The target is a gamma carbonic anhydrase family protein from a Thermoprotei archaeon.

Target sequence: MPGHLKGDRLPLSIIPYNGRRPSVDPSAFIDPTSRLVGFVKVGRGSAVFYGSVLRAEEGEVWIGEHVAILEHCLVEAPSGVRVTIGDGSLISHRAVVHGASIGRGALVGIGAILLDGAEVGDEAMVAAGTVVPSGFKVEPRSLVAGVPARLVRRLSEDEVNAIESSLEEALRKAERYKQLIKL

Starting nanobody, numbered sequentially along the chain: QVQLVESGGGSVQAGGSLRLSCAASGSISSFYLVGWFRQAPGKEREGVAALLLSIGMTYYANSVKGRFTVSLDNAKNTVYLQMNSLKPEDTALYYCAAKSEPPRLTIDPSKYDYWGQGTQVTVSA

Predicted starting complex, target first:
């Protein structure tokens, strides 16, 4: 039942693939221009913004609760892979999450690219434009940057707090967009 | 000046359910967080659940995750703790608490400004 909107037609953003259908919590915001393909689960209070694609044709994408996936992101689970994005994480504009998993309360910066098998720890930050190589482990509360990613330092309490504040702002905007689009 | 009042406590057998309520003298949604805490005899007060009121984001202690749900009813100016699949180890005095200012979603009791007086929950085997 979760993720099925109303009527006998699927919204354009919900695309089944070989019997595998996206499941979206009724409280989540899915922009009409986004595309969710195959086995994609979106938890309570989460938001998927304009032009973003979450694709799991032969893998699985699991989006937790109160996750914000901003504009023009790609989240893809390759065949046999489960991609998870933990509660309270913010995936910023134009980021690519390809076969990588992200913990709770993390920030993936604008235009960052995460490659297969990469893991981003809880409350960690991937700086804008970073390329996180395959299999790279970003430790919790760490800041990584660069091409390829390197550890820069540990995050301060203020920086971890700022991740939550940015997420809160994004999710408040999602609620406003719901009202403006009148879904 | 701000008062929080818990209700809904009582006795129940293991596997049962209870719903606790937290009401505030002012608008409860004006707080940054409302949290639920508990203290069993001889133990320190521990965090159970917290709710970030602006967006509804929640955090749960591992021991209650999947069994307890915190929610806001804005029309009734009340935060609830729905407790399902109760166990004898859930027996405790349960407190509602509020944090007025950011940052951060937490169940650390030292971060909360306002406290209720508590409501007893007893779960028999």

Every structure and every gain or loss of binding described here is a computed prediction, not a measurement.

## Mutant 1: G56A + L105S

Both binder residues touch the target through backbone hydrogen bonds: G56 in CDR2 with R44 and H66, and L105 in CDR3 with E164. The mutant is predicted to bind far more weakly than the starting design, which remains the incumbent. No reliable bound structure emerges, so the contacts cannot say which mutation is responsible.

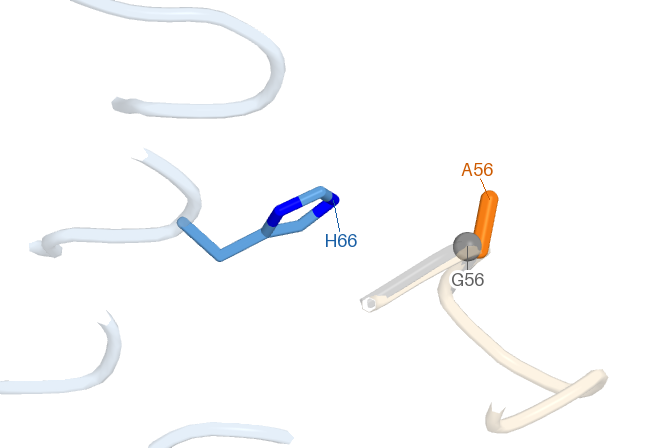
G56A overlaid on the starting pose near target H66, with the old side chain gray, the new one orange and target residues blue. Throughout, dashed lines are the polar contacts of just the one model drawn; the text counts only contacts that most of the models share.

## Mutant 2: P102R + P103S

In CDR3, P102 makes no lasting contact, while P103 rests against the target's N161. Replacing both is predicted to improve binding, and this mutant becomes the incumbent. R102 forms a salt bridge with target E168, S103 only grazes E164, and the binder's Y32 shifts its hydrogen bond from E164 to E168. A positive charge beside this acidic helix is the likely benefit, though the two mutations are not tested apart.

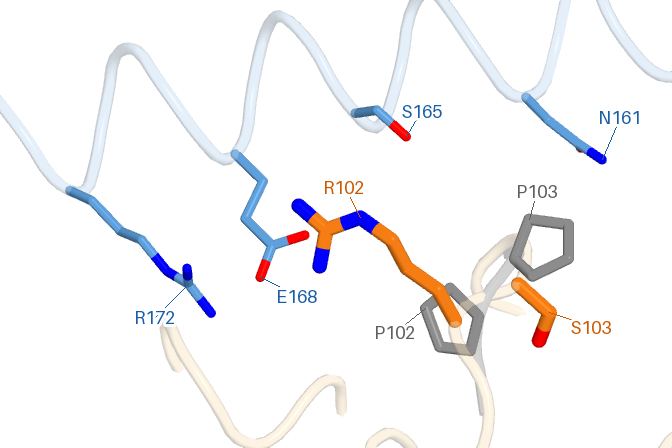
P102R + P103S beside target N161, S165, E168 and R172.

## Mutant 3: L52I + Y59W

In CDR2, L52 lies against target E168, and Y59 brushes the target's R104. The result is a much poorer predicted binder, and the incumbent stays. The complex is too uncertain to interpret, although isoleucine's branch near the backbone or tryptophan's larger ring could disturb the loop.

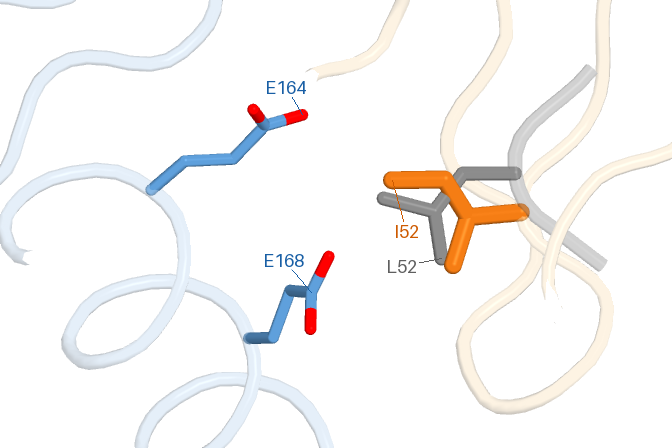
L52I near target E164 and E168.

## Mutant 4: T58A + S103A

T58 in CDR2 hydrogen-bonds to target R44, and S103 in CDR3 scarcely reaches E164. With both hydroxyls removed, predicted binding is about the same, so neither mutation is kept. A58 loses the hydrogen bond and A103 stays at the fringe of the interface, suggesting that neither hydroxyl contributes much.

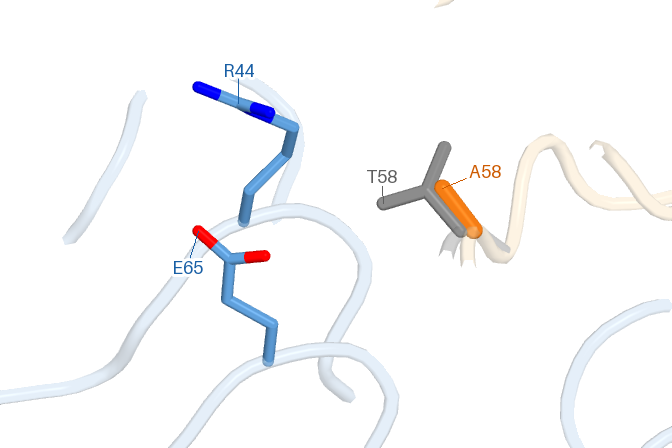
T58A near target R44 and E65.

## Mutant 5: S103K + R104L

Next to the lightly engaged S103, the binder's R104 forms salt bridges with target E123 and E157 and leans on V160, but also sits near the positive R141. The mutant is predicted to bind about as tightly as the incumbent, which stays.

K103 makes only glancing contacts. L104 nestles against target V160 and E164 and makes a backbone hydrogen bond with N161, while the binder's Y32 and I55 lose some packing. New contacts and relief from charge repulsion may offset the missing salt bridges.

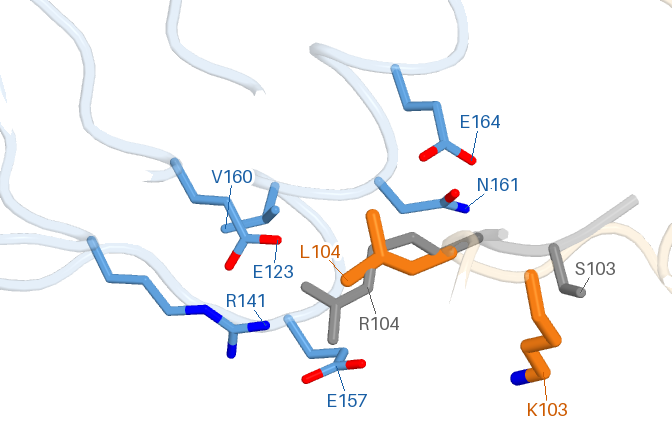
S103K + R104L among target E123, R141, E157, V160, N161 and E164.

## Mutant 6: G56T + M57L

In CDR2, G56 has a backbone hydrogen bond with target R44, and M57 fits against H66, E164 and L167. These mutations are predicted to impair binding severely and are dropped. The model finds no dependable placement for the nanobody. Branched side chains may fit poorly where glycine and flexible methionine sit, but either mutation could be at fault.

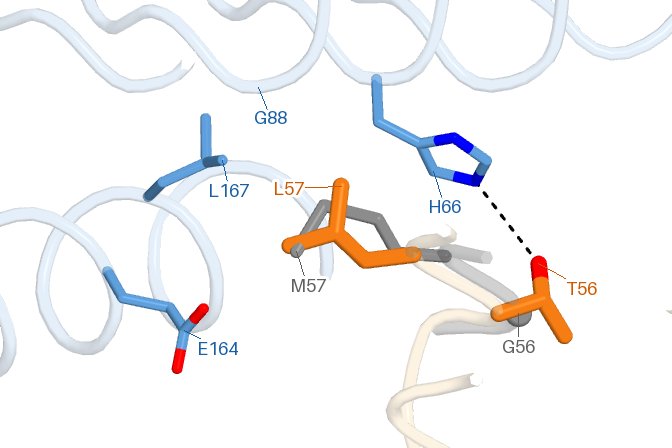
G56T + M57L near target H66, G88, E164 and L167.

## Mutant 7: G56D + R102K

This pair changes G56, with its backbone bond to target R44, and R102, the salt-bridge partner of target E168. The mutant is predicted to bind more tightly and takes over as the incumbent.

D56 makes backbone hydrogen bonds with target R44 and H66 and adds a salt bridge to R44. K102 still pairs with E168 but lies near the target's positive R172. Elsewhere, binder Y32 loses its hydrogen bond to E168, and binder R104 its packing on V160. The new charge pair at 56 plausibly outweighs these costs, and glycine is evidently not required there.

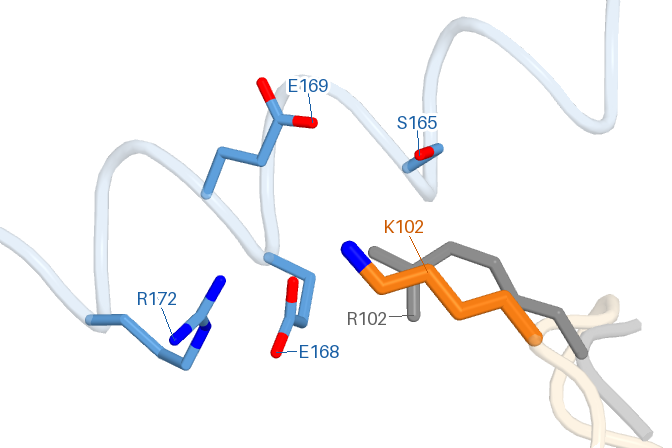
R102K beside target S165, E168, E169 and R172.

## Mutant 8: R104T + L105M

The binder's R104 pairs with target E123 and E157 and touches N161, while L105 has a backbone hydrogen bond with E164. Predicted binding falls sharply, leaving the incumbent in place. There is no trustworthy complex to inspect. Lost salt bridges are probably not the whole explanation, since mutant 5 gives them up at no clear cost.

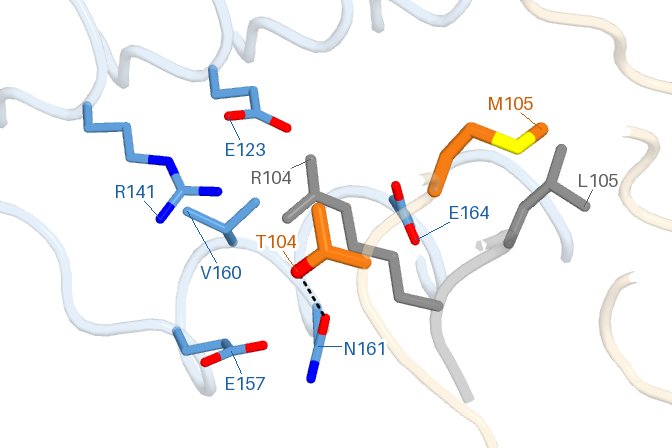
R104T + L105M among target E123, R141, E157, V160, N161 and E164.

## Mutant 9: T58W + R104Y

Aromatic rings replace binder T58, which hydrogen-bonds to target R44, and binder R104, which pairs with E123 and E157. This is a far poorer predicted binder, and it is set aside. Its bound position is unresolved. Both sites accept smaller residues in earlier mutants, so crowding by one or both rings is a reasonable guess.

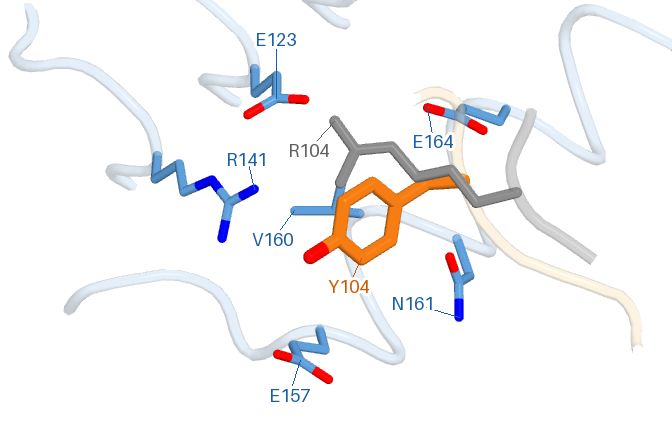
R104Y among target E123, R141, E157, V160, N161 and E164.

## Mutant 10: Y32R + K102R

Y32 in CDR1 rests against target E168, the same glutamate that K102 pairs with from CDR3. Placing arginine at both sites is predicted to boost binding, and both mutations are carried forward.

R32 and R102 each form a salt bridge with E168, and R102 also hydrogen-bonds to target S165. Binder R104 gains contacts with V160 and N161, and binder Y59 settles against the target's R104, while L52, S54 and I55 in CDR2 lose some packing. The gain probably reflects a better charge match to the acidic helix, though neither arginine can be credited alone.

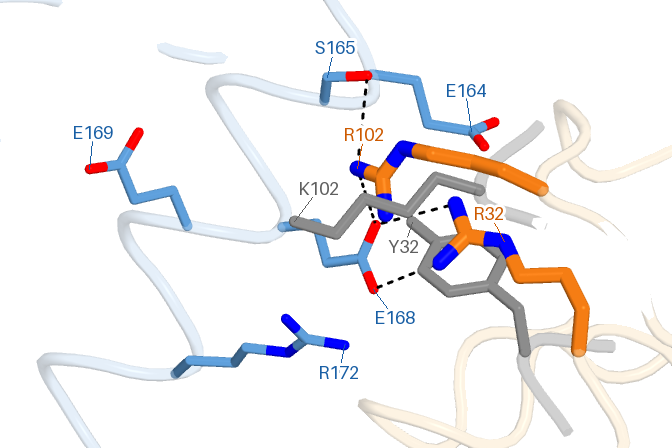
Y32R + K102R beside target E164, S165, E168, E169 and R172.

## Mutant 11: I55N + M57H

I55 in CDR2 lies against target E168 and L171 and has a backbone hydrogen bond with H66. Its neighbor M57 covers H66, E164 and L167. The mutations are predicted to diminish binding greatly, and the incumbent holds. No convincing complex forms, perhaps because more polar side chains are a poor match for the target's two leucines.

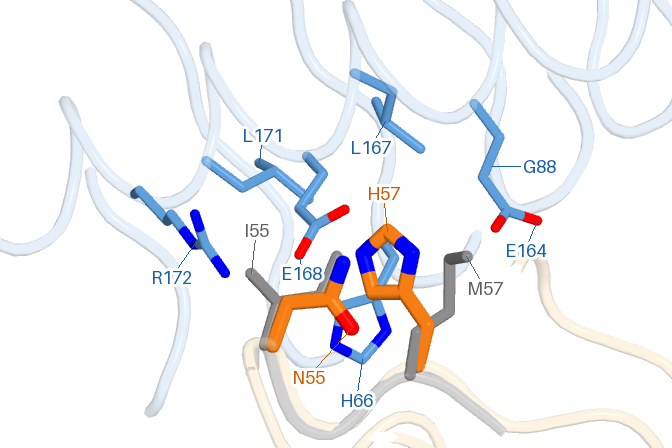
I55N + M57H overlaid on the incumbent's pose near target H66, E164, L167, E168 and L171.

## Mutant 12: I55T + R104G

I55 contacts target H66, E168 and L171. The binder's R104 now lies along V160, N161 and E164, as well as pairing with E123 and E157. The mutant is predicted to bind much more weakly and is discarded. Its placement is uncertain, but removing packing surface from two loops at once could explain the loss.

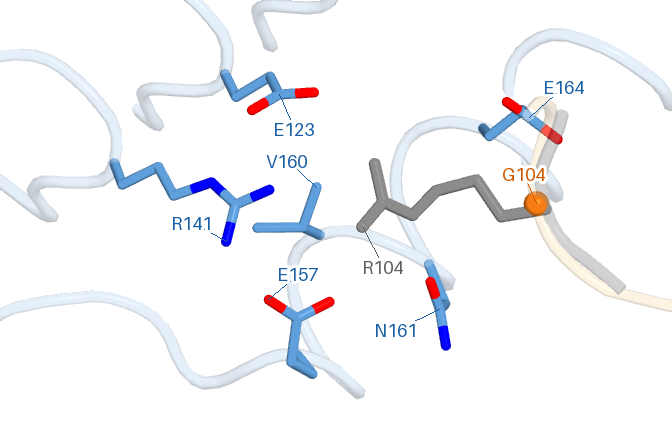
R104G overlaid on the incumbent's pose near target E123, E157, V160, N161 and E164.

## Mutant 13: D56E + T58N

Both CDR2 residues engage target R44, D56 through a salt bridge and a backbone bond, and T58 through a hydrogen bond. The pair is predicted to impair binding, so the incumbent stays.

E56 keeps the backbone bonds with R44 and H66 but loses the salt bridge. N58 only skims R44 and E65, and binder Y59 loses its packing on target R104. Since mutant 4 tolerates losing the T58 hydrogen bond, the likelier problem is that the longer glutamate misplaces its charge, though N58 may contribute.

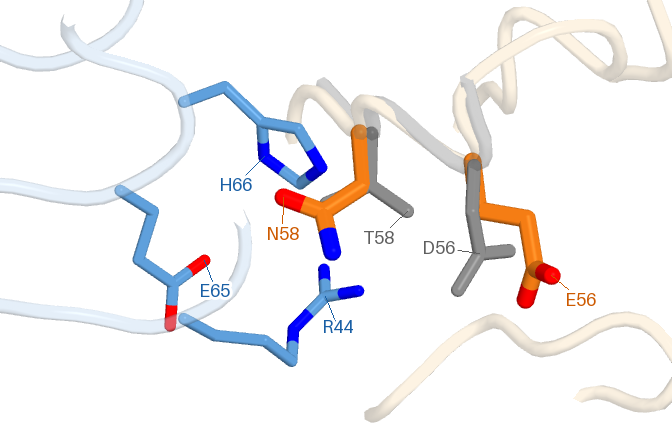
D56E + T58N near target R44, E65 and H66.

## Mutant 14: R32L + I55V

R32 pairs with target E168, and I55 sits against E168 and L171. Predicted binding is far weaker after these mutations, and neither is kept. The model gives no clear docking arrangement. Leucine cannot make a salt bridge and valine has less reach than isoleucine, so both could contribute.

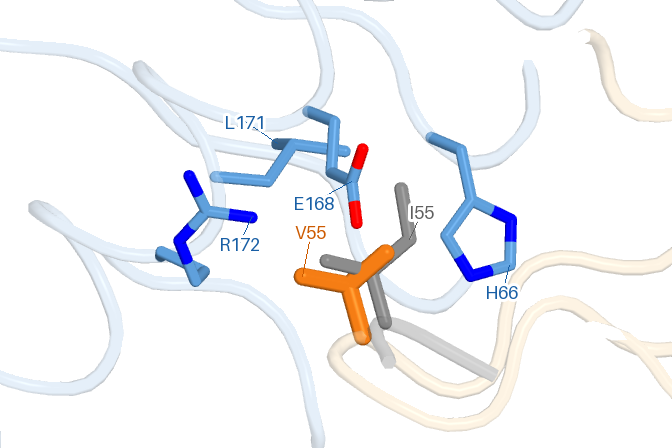
I55V near target H66, E168, L171 and R172.

## Mutant 15: I55F + M57I

Here I55 and M57, which cover the target patch around H66, L167 and L171, are exchanged for other hydrophobic residues. A much poorer predicted binder results, and the incumbent remains. Although no reliable structure shows why, the outcome suggests that this patch needs a particular side-chain shape as well as nonpolar character.

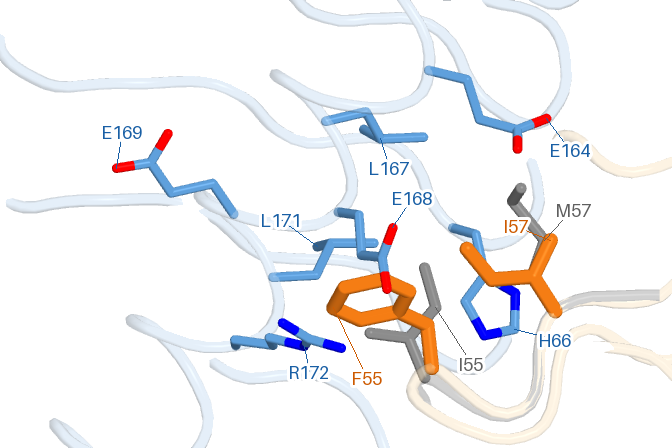
I55F + M57I overlaid on the incumbent's pose near target H66, E164, L167, E168 and L171.

## Mutant 16: R32Y + D56P

R32 forms a salt bridge with target E168, while D56 forms one with R44 and makes backbone bonds with R44 and H66. The mutations are predicted to diminish binding sharply and are not adopted. No credible complex is found. Tyrosine at 32 is present in earlier incumbents, so suspicion falls more on proline, which removes the charge and backbone NH and constrains the loop.

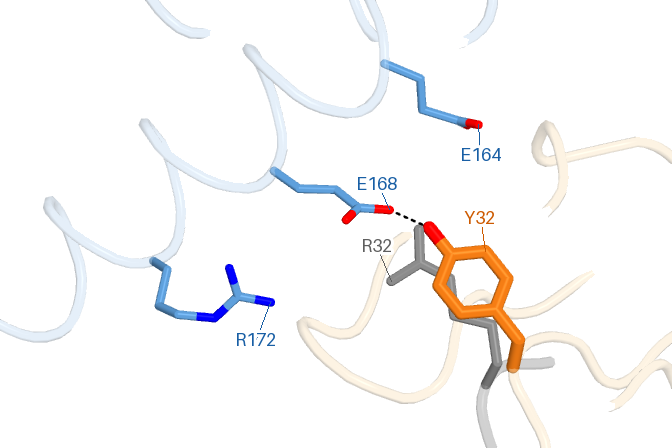
R32Y near target E164, E168 and R172.

## Mutant 17: S54T + R102Q

S54 in CDR2 hydrogen-bonds to target E168, and R102 engages both E168 and S165. Predicted binding is essentially unchanged, and the incumbent is retained. T54 preserves its hydrogen bond, while Q102 has no stable contact. With R32 available to pair with E168, a second positive partner may be dispensable.

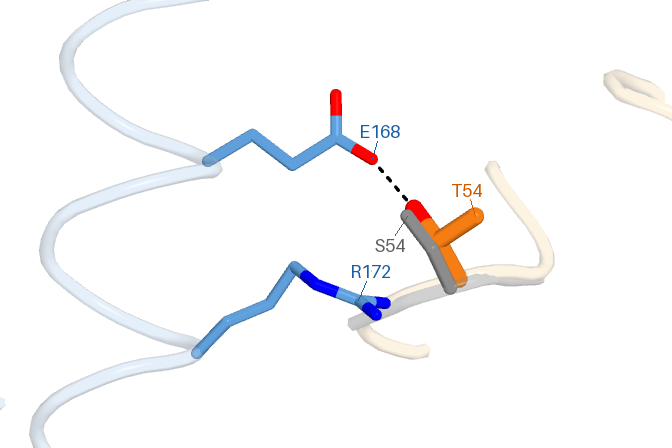
S54T near target E168 and R172.

## Mutant 18: R32Y + I55L

R32, a partner of target E168, returns to tyrosine, and I55, which contacts H66, E168 and L171, becomes its isomer leucine. The mutant is predicted to bind far more weakly and is rejected. Its bound structure is too uncertain to explain the loss. Every mutant that changes I55 fares badly, hinting at a close shape fit, but each also carries a second mutation.

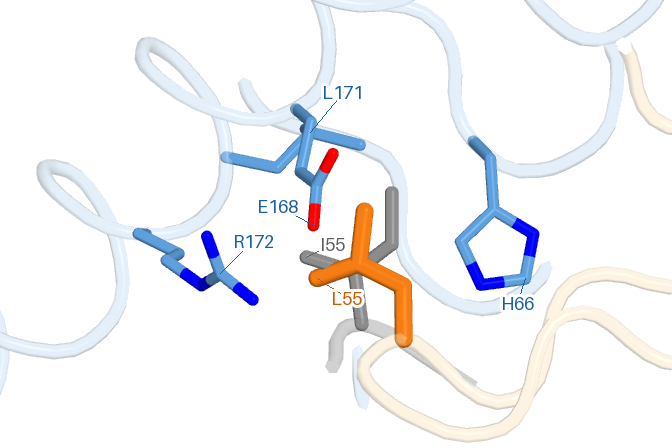
I55L near target H66, E168, L171 and R172.

## What this target wants

The best design overall is mutant 10, which carries Y32R + G56D + P102R + P103S relative to the start. It is predicted to bind far more tightly than the starting nanobody, and its interface is modelled with confidence.

Final sequence: QVQLVESGGGSVQAGGSLRLSCAASGSISSFRLVGWFRQAPGKEREGVAALLLSIDMTYYANSVKGRFTVSLDNAKNTVYLQMNSLKPEDTALYYCAAKSERSRLTIDPSKYDYWGQGTQVTVSA

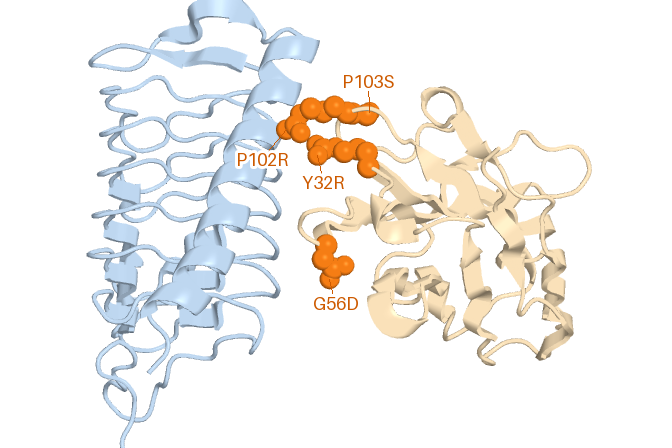
The final complex, with the target pale blue, the binder pale orange and the side chains of Y32R + G56D + P102R + P103S as orange spheres.

The predictions favor a binder that matches the charges around a small hydrophobic patch. Target E168 suits a positive partner, supplied by arginines at binder positions 32 and 102, though the one at 102 appears replaceable when R32 is present. Serine or threonine at 54 adds a hydrogen bond to the same glutamate. Target R44 suits aspartate at 56, which makes a salt bridge that glutamate does not reproduce.

The patch itself, around target H66, L167 and L171, is best served by binder I55 and M57. In CDR3, L105 supplies a backbone hydrogen bond, and position 104 seems to need a side chain that can lie along target V160 and E164, as arginine and leucine do. Position 103 is permissive, and 58 can do without its hydroxyl.

The predictions argue against changing I55 or M57, even conservatively, and against proline at 56, very short residues at 104, or bulkier aromatics at 58, 59 and 104. All of these warnings come from paired mutations, so the blame on any single residue remains an inference.